# A nanobody against a helix-turn-helix regulator from Actinocrinis

The surface covered by this nanobody was a patch of methionine and leucine side chains, contributed by the target's helices and loops and bordered by arginines and accessible backbone groups. The target was a helix-turn-helix transcriptional regulator from Actinocrinis, possibly just one domain of it. All structures here were modeled, and every binding outcome is a prediction drawn from those models rather than a measurement.

Target sequence: MSSSADDSGSREGAAAHRLGAALRLRRLEMGLSQRQLARLIGLSAHSNLGDYERGQRIPPGDIVVACEQLLSVEPDYLQALRREALSERARRLCSIYDTAARPAIRRSPD

Starting nanobody: QVQLVESGGGLVQAGGSLRLSCAASGSLSSNYTMGWYRQAPGKQRELVAAIFNGEKLVYADSVKGRFTLSRDNAKNTVYLQMNSLKPEDTAVYYCNVNQYGSYWGQGTQVTVSS

In silico complex, binder last:
Amino acid sequence: MSSSADDSGSREGAAAHRLGAALRLRRLEMGLSQRQLARLIGLSAHSNLGDYERGQRIPPGDIVVACEQLLSVEPDYLQALRREALSERARRLCSIYDTAARPAIRRSPD
Amino acid sequence: QVQLVESGGGLVQAGGSLRLSCAASGSLSSNYTMGWYRQAPGKQRELVAAIFNGEKLVYADSVKGRFTLSRDNAKNTVYLQMNSLKPEDTAVYYCNVNQYGSYWGQGTQVTVSS
């Protein structure tokens, strides 16, 4: 359970959590610490892995591919979860813009 | 299914050596991970050494320089050479294969007396 202050950058939803949980479960099944897995996949800071596993951030695609290969996960399983998490983020951003006042000019979602 | 046969455990004096062997059989994928884990009483099971995705060797920090993992691909067998054994290495050692799921051996006891 995280007690850290949460900034706007960690507004990921249930799909990001499912991806993080799948990653954490598979890492634990393999008996790896977060530091060991980070080293194996080329992450310089293992704290990013913690954020990914808690669903605070969506891991980059190349990190997910590396995890699938290293952890012997069925191809596309984690990548599909990542696509779902990105889709959820896009829907959330679109909903935020639509709920806000609609000025004549508005910014596109990221 | 995957079946694992372990051997090589036993009782040894501190400073001594043991060699563990594990042969895997059954439906093995092309990209399986194989290696050794250990569990001491009252502790969580921990990775000792494994070859991940057929190419990347990982050792626990506590065994680096003392343990050597090797593999015979033709026999789908891994060997753990354990040198300079310490009482802290006392545990049940489990062979493991991971491929879309986890398969475990029954475990072999390694006991290192002081």
């Amino acid at each position: 359970m995280s007690s850290s202050a949460d900034d706007s950058g960690s507004r990921e939803g249930a799909a990001a959590h499912r991806l993080g949980a799948a990653l954490r479960l598979r890492r634990l099944e393999m008996g790896l610490s977060q530091r060991q897995l980070a080293r194996l996949i080329g992450l310089s800071a293992h704290s990013n892995l913690g954020d990914y596993e808690r669903g605070q951030r969506i891991p980059p695609g190349d990190i997910v591919v590396a995890c699938e290969q290293l952890l012997s996960v069925e191809p596309d399983y984690l990548q599909a979860l990542r696509r779902e998490a990105l889709s959820e983020r896009a829907r959330r951003l679109c909903s935020i813009y639509d709920t806000a006042a609609r000025p004549a000019i508005r910014r596109s979602p990221d | 299914q995957v079946q694992l046969v372990e051997s090589g455990g036993g009782l040894v004096q501190a400073g001594g050596s043991l060699r563990l062997s594990c042969a895997a059989s059954g439906s093995l994928s092309s990209n399986y991970t194989m290696g050794w884990y250990r569990q001491a009483p009252g502790k969580q099971r921990e990775l000792v050494a494994a070859i991940f995705n057929g190419e990347k060797l990982v050792y626990a920090d506590s065994v680096k320089g003392r343990f050597t993992l090797s593999r015979d691909n033709a026999k789908n067998t891994v060997y753990l050479q354990m040198n300079s054994l310490k009482p802290e290495d006392t545990a049940v050692y489990y062979c493991n294969v991971n491929q879309y799921g986890s398969y475990w051996g029954q475990g072999t006891q390694v006991t290192v007396s002081s």

Numbering is sequential along each chain and follows no antibody scheme. At the start, the binder's Tyr37 and Asn98 lay against target Met30, its Phe52 against target Leu32 and Leu70, and its Lys56 and Val58 against target Leu40. Each variant was made from, and compared with, the best design up to that point, called the parent sequence.

## Asn53Leu and Gly101Trp

The prediction for Asn53Leu with Gly101Trp was little change in affinity. In CDR2, Leu53 packed against target Gln69 and Leu70, which asparagine had only grazed. In CDR3, Trp101 brushed target Ser72, whereas glycine had brushed Arg26. The added bulk brought no net benefit, and neither substitution was kept.

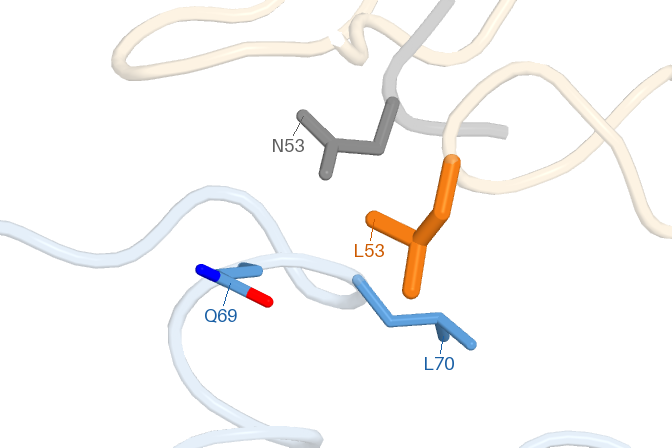
Asn53Leu beside target Gln69 and Leu70, with the old side chain gray, the new one orange and target residues blue. In every panel, a dashed line is a polar contact in that particular model; the text goes by what most predictions agree on, which may be fewer bonds.

## Gly54Asn, Lys56Gly and Tyr100Ile

Together, Gly54Asn, Lys56Gly and Tyr100Ile greatly strengthened the predicted interaction. Lys56 had packed on target Leu40 and hydrogen bonded to its backbone, while Gly56 hardly reached it. Asn54 took over that hydrogen bond and also packed on target Leu70, where glycine had offered no steady contact. Ile100 sat only lightly along target Ser72 to Pro75, although tyrosine had packed on Val73, Glu74 and Pro75.

Elsewhere, binder Asn53 gained a hydrogen bond to the target's Gln69 backbone, Val58 reached target Leu32, and the Asn98 backbone bonded to target Ser72. The binder may have seated better overall, but no single substitution could be credited. This became the parent sequence.

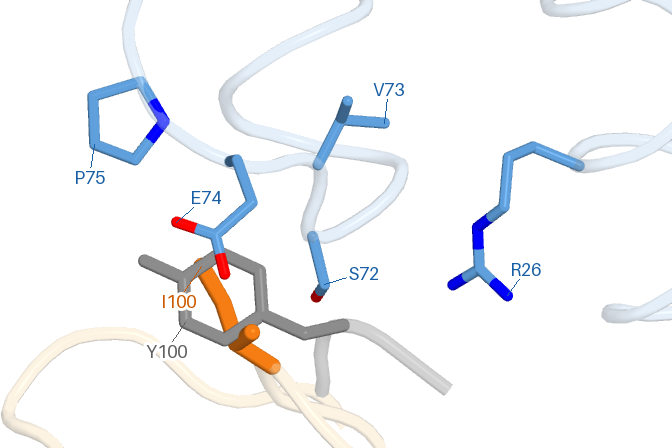
Tyr100Ile with target Arg26 and Ser72 to Pro75.

## Thr33Gly, Tyr59His and Asn98Ser

Applying Thr33Gly, Tyr59His and Asn98Ser yielded a much looser predicted binder, with no reliable pose. In the parent, Thr33 and Asn98 both packed on target Met30, Asn98 hydrogen bonded to Arg26 and Ser72, and the Tyr59 backbone bonded to target Gln36. Shrinking the side chains around Met30 plausibly left it poorly covered, though the histidine could also have contributed. The parent was retained.

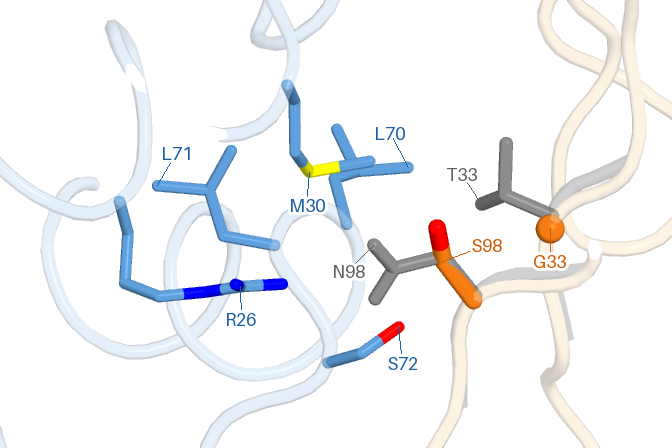
Asn98Ser and Thr33Gly laid onto the parent's pose, with target Arg26, Met30 and Leu70 to Ser72.

## Tyr59Thr and Ser102Thr

Relative to the parent, Tyr59Thr with Ser102Thr made the modeled interaction weaker. The binder adopted a different pose, in which position 59 lost its backbone hydrogen bond to target Gln36. Thr102 grazed target Ala66 and Gln69, where serine had made no steady contact. That light touch apparently did not make up for leaving the original pose, and the pair was dropped.

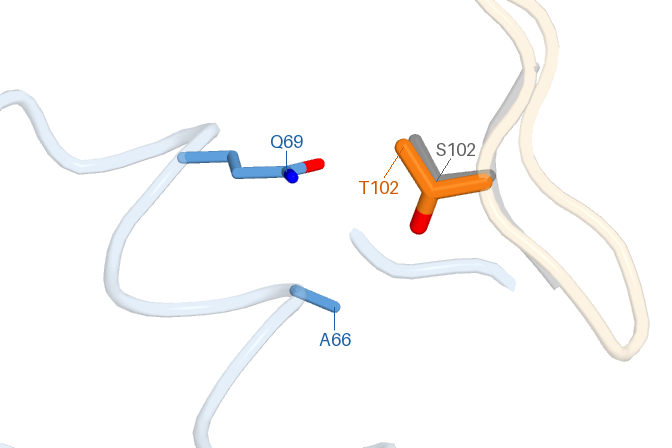
Ser102Thr near target Ala66 and Gln69, with the parent laid onto the variant's pose.

## Phe52Leu, Asn53Arg and Gly56Asp

Once Phe52Leu, Asn53Arg and Gly56Asp were made, the binder was expected to grip far more loosely, and no convincing complex emerged. Phe52 had spanned target Met30, Leu32, Leu40 and Leu70, a nonpolar patch that the smaller leucine might not fill. The variant also replaced Asn53, which bonded to the target's Gln69 backbone, and put a charge at position 56 near target Leu40. Any of these could have hurt, and none was kept.

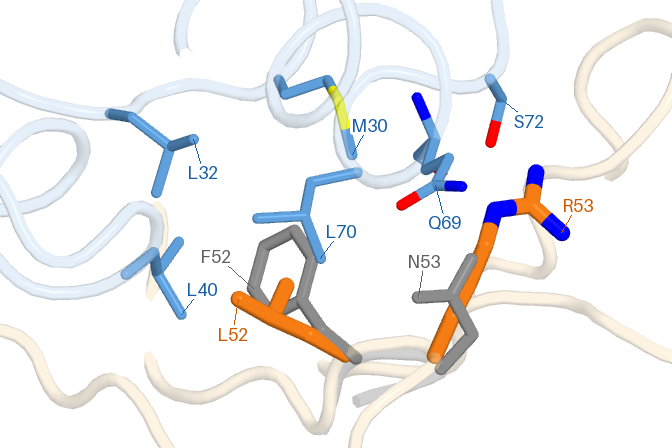
Phe52Leu and Asn53Arg laid onto the parent's pose, with target Met30, Leu32, Leu40, Gln69, Leu70 and Ser72.

## Tyr59Thr

Tyr59Thr alone was flagged for a large predicted loss of affinity. Again the pose changed and the hydrogen bond to target Gln36 disappeared. That bond came from the binder's backbone, which threonine also has, so the effect was probably indirect. Tyrosine may have supported the local shape of CDR2 in a way the short, branched threonine could not. Tyr59 stayed.

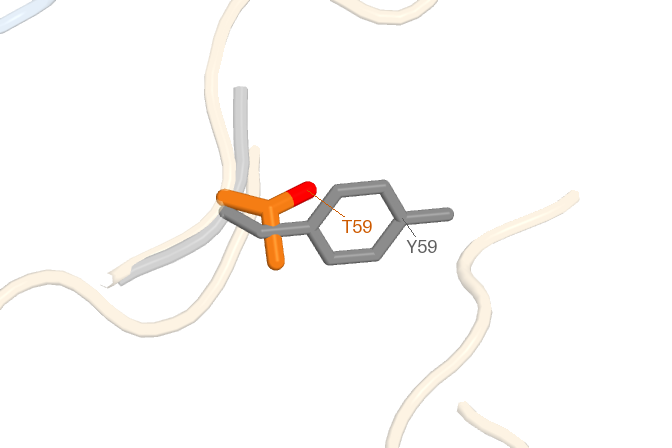
Tyr59Thr with the parent laid onto the variant's pose and no target residue close enough to draw.

## Glu55Gly and Ser102Thr

The combination of Glu55Gly and Ser102Thr strengthened the predicted interaction. Position 55 had no steady target contact before or after, and Thr102 gained only a glancing one with target Arg26, so the contacts explained little. Glycine tolerates backbone angles that other residues resist and might have eased the CDR2 turn, but it was not tested alone. Both substitutions entered the parent sequence.

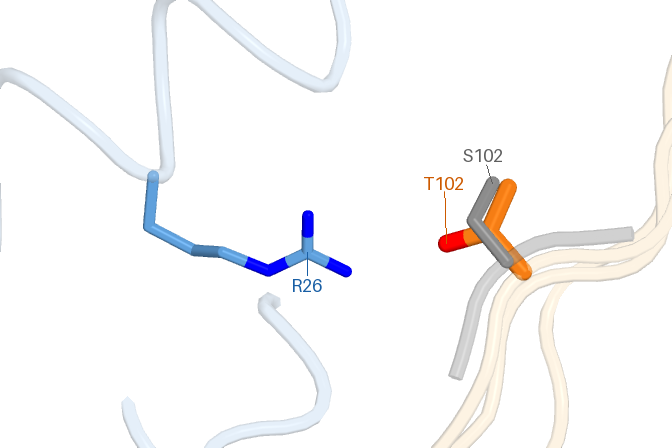
Ser102Thr beside target Arg26.

## Asn31Phe and Phe52Leu

Asn31Phe and Phe52Leu gave a binder modeled as far looser, without a dependable pose. Asn31, in CDR1, had only skimmed target Gln69, whereas Phe52 had covered the methionine and leucine patch. Losing that ring seemed the likelier cause, although the new bulk at position 31 could not be excluded. The parent stood.

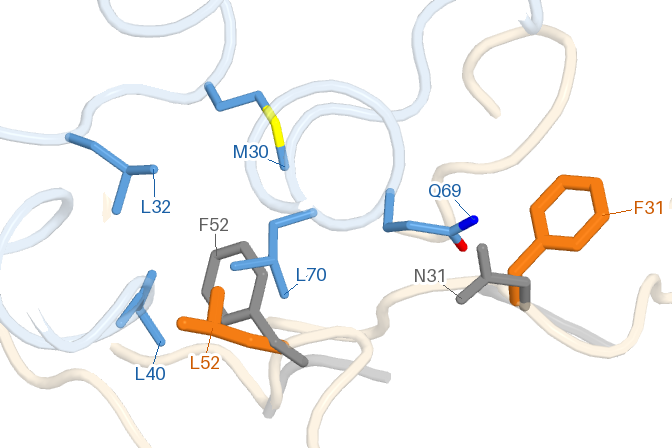
Phe52Leu and Asn31Phe laid onto the parent's pose, with target Met30, Leu32, Leu40, Gln69 and Leu70.

## Phe52Met

Compared with the parent, Phe52Met made the computed interaction much weaker, and the binder could not be placed with confidence. This variant isolated position 52. Methionine is hydrophobic, but it is also narrow and flexible, which suggested that bridging target Met30, Leu32, Leu40 and Leu70 took a broad, rigid side chain. Phenylalanine was retained.

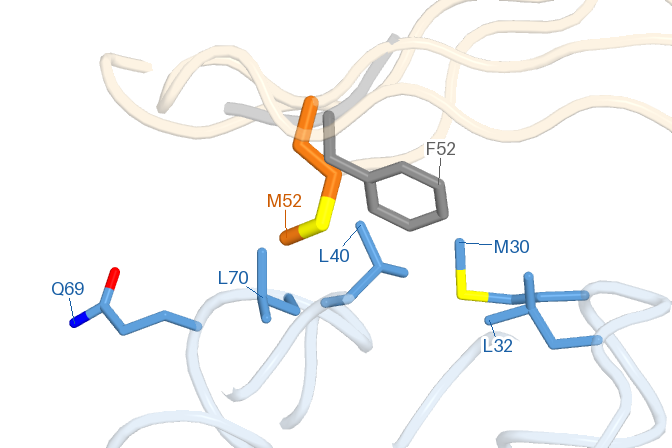
Phe52Met laid onto the parent's pose, with target Met30, Leu32, Leu40, Gln69 and Leu70.

## Val58Lys and Thr102Ser

With Val58Lys and Thr102Ser in place, the predicted grip was far looser and the pose uncertain. Val58 had packed on target Leu32, Gln36 and Leu40, a largely nonpolar site that would be expected to suit a long, charged lysine poorly. Thr102Ser restored the starting residue at a position that only brushed target Arg26. Lysine was the stronger suspect, and neither substitution was carried forward.

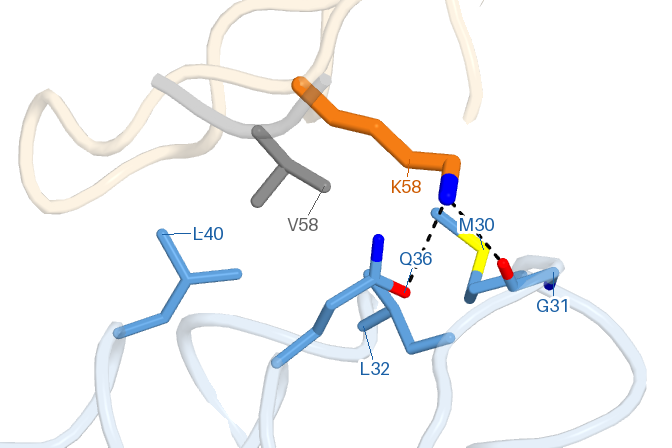
Val58Lys with target Met30, Gly31, Leu32, Gln36 and Leu40.

## Asn54Leu and Val58Ala

The forecast for Asn54Leu with Val58Ala was a steep drop in affinity, with no trustworthy pose. Leucine's side chain could not reproduce Asn54's hydrogen bond to the target's Leu40 backbone, and alanine offered less than valine against target Leu32, Gln36 and Leu40. Both probably loosened the hold around Leu40, in unknown proportions. The parent was unchanged.

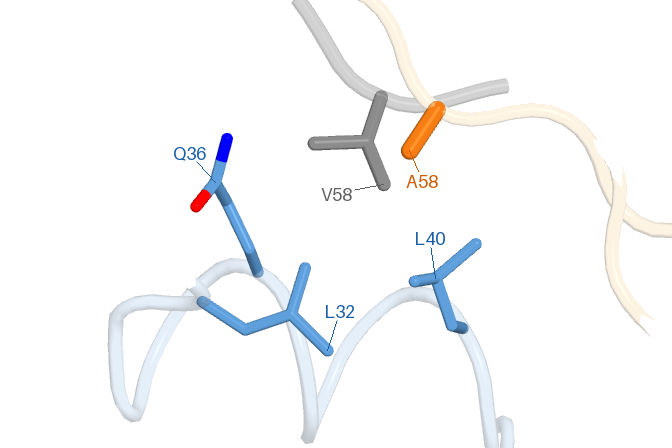
Val58Ala with target Leu32, Gln36 and Leu40.

## Phe52Trp

Phe52Trp left the predicted interaction about where it was. Tryptophan covered target Met30, Leu32, Leu40 and Leu70 as phenylalanine had, and added a hydrogen bond to the Leu70 backbone. However, binder Asn53 lost its bond to target Gln69, and Asn54 lost both its bond to Leu40 and its packing on Leu70. The larger ring seemed to fit at its neighbors' expense, and Phe52 stayed.

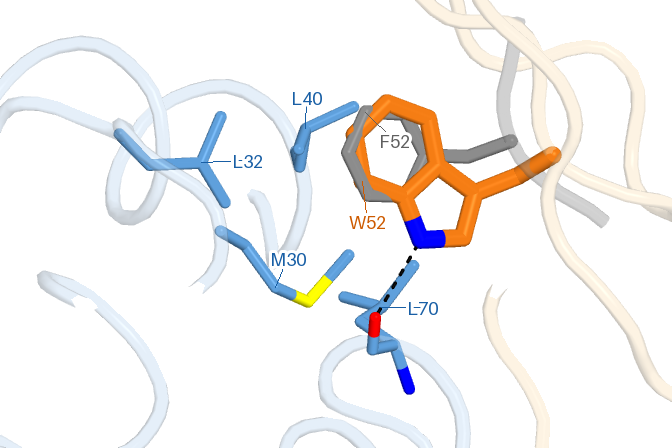
Phe52Trp among target Met30, Leu32, Leu40 and Leu70.

## Leu57Thr, Asn98Lys and Ile100Tyr

Introducing Leu57Thr, Asn98Lys and Ile100Tyr produced a much looser binder in the model. Lys98 kept the contacts with target Met30 and Ser72 but lost the hydrogen bond to Arg26, a positive residue and an unlikely partner for lysine. Tyr100 packed on target Val73 to Pro75, where isoleucine had by now settled on Ser72 to Glu74. Thr57 grazed target Arg39 and Leu40, where leucine had made no steady contact.

Binder Asn31 gained packing on target Gln69, but Tyr37 lost its packing on Met30 and Asn54 its packing on Leu70. The binder appeared to have traded central contacts for peripheral ones, and the variant was set aside.

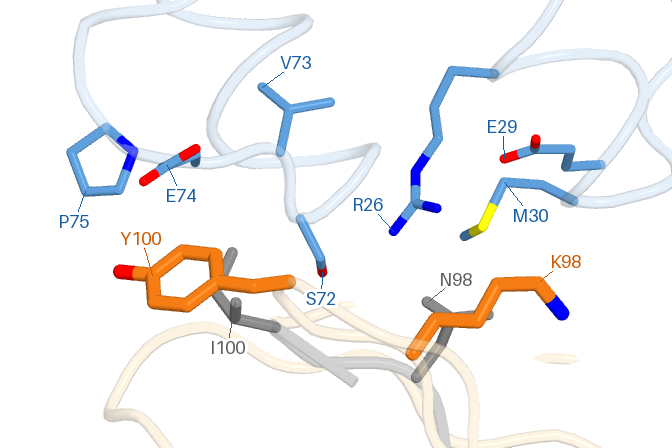
Ile100Tyr and Asn98Lys with target Arg26, Glu29, Met30 and Ser72 to Pro75.

## Ser29Phe

Against the parent, Ser29Phe made the predicted interaction stronger. Neither residue at this CDR1 position touched the target steadily. The gains appeared elsewhere, as binder Asn53 hydrogen bonded to the target's Leu70 backbone and framework Asp61 formed a salt bridge with target Arg35. Phenylalanine may have altered packing within the nanobody, though the contacts did not show how. It joined the parent sequence.

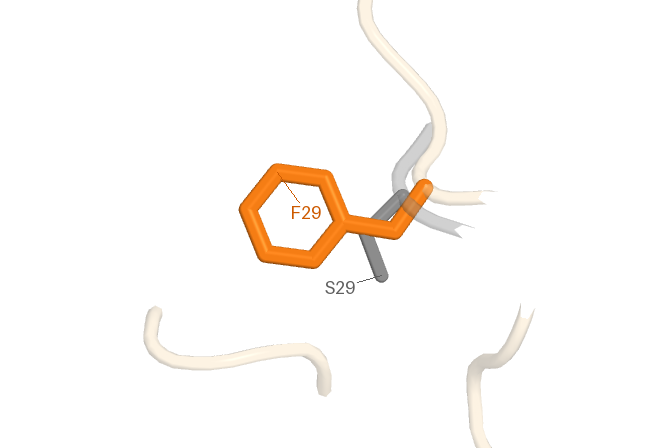
Ser29Phe, with no target residue close enough to draw.

## Gly56Arg

After Gly56Arg, the expected grip was far looser. Where glycine had hardly met target Leu40, arginine packed on it and hydrogen bonded to the backbones of Arg39 and Leu40. Meanwhile, binder Asn53 lost its bond and packing with target Leu70, and the salt bridge from Asp61 to target Arg35 broke. The long side chain may have tilted the binder away from better contacts. Gly56 remained.

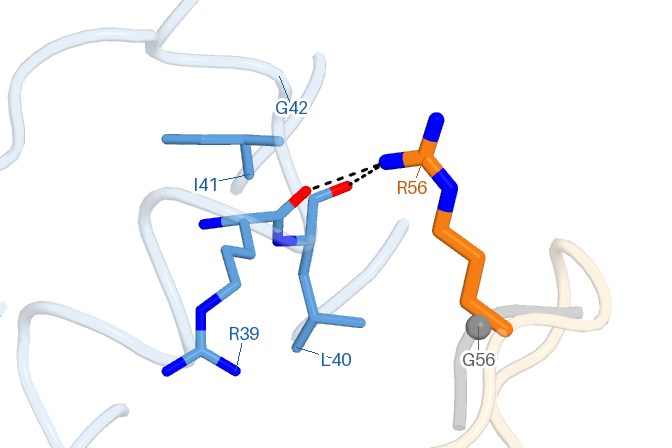
Gly56Arg beside target Arg39, Leu40, Ile41 and Gly42.

## Phe52Leu and Gln99Phe

Phe52Leu with Gln99Phe drew a prediction of severe affinity loss, and no credible pose was found. Gln99 had only brushed target Ser72, while Phe52 had filled the central nonpolar patch. As with the earlier leucine variants, removing the ring was the likely problem, although Phe52Leu never appeared alone. Both were discarded.

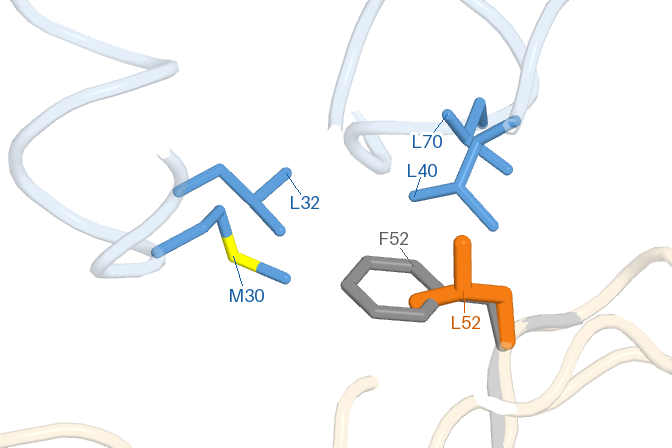
Phe52Leu laid onto the parent's pose, with target Met30, Leu32, Leu40 and Leu70.

## Asn54Arg and Leu57Tyr

Asn54Arg and Leu57Tyr sharply weakened the computed interaction and left the pose unresolved. Asn54 had bonded to the target's Leu40 backbone while resting on Leu70, a spacing that probably suited a short amide better than arginine. Leu57 had only skimmed target Leu40, and tyrosine's share of the loss was unknown. The parent was kept.

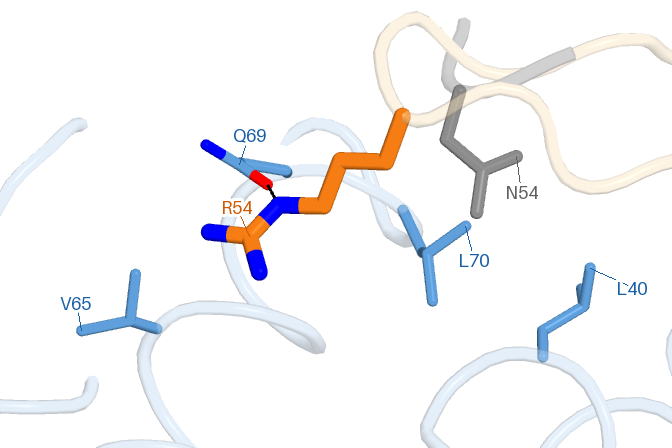
Asn54Arg with target Leu40, Val65, Gln69 and Leu70.

## The resulting design

The best design carried Ser29Phe, Gly54Asn, Glu55Gly, Lys56Gly, Tyr100Ile and Ser102Thr. It had a confidently modeled interface and was predicted to bind far better than the starting nanobody.

Final sequence: QVQLVESGGGLVQAGGSLRLSCAASGSLFSNYTMGWYRQAPGKQRELVAAIFNNGGLVYADSVKGRFTLSRDNAKNTVYLQMNSLKPEDTAVYYCNVNQIGTYWGQGTQVTVSS

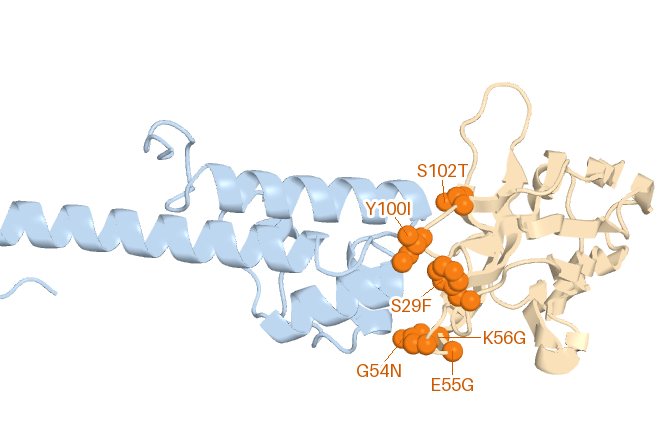
The final complex, with the target pale blue, the binder pale orange and side chains that differ from the start as orange spheres.

## What this target wants from a binder

The predictions favored an aromatic ring at binder position 52 over target Met30, Leu32, Leu40 and Leu70, with phenylalanine sufficient and tryptophan comparable. Around it, the preferred design had compact, nonpolar Val58 against target Leu32 and Leu40, and short amides at the rim: Asn53 bonding to the Gln69 and Leu70 backbones, Asn54 to the Leu40 backbone, and Asn98 to Arg26. Binder Tyr37 helped cover target Met30, Ile100 lay along Ser72 to Glu74, and Asp61 paired with Arg35. The models also favored Tyr59 and Phe29, apparently for indirect reasons.

The clearest things to avoid were methionine at binder position 52, threonine at 59 and arginine in place of Gly56. Leucine at 52 and replacements of Asn54, Val58 or Asn98 were also disfavored, though only ever in combination with other substitutions. Overall, the predictions favored an added contact only when the hold on the central patch and its rim survived.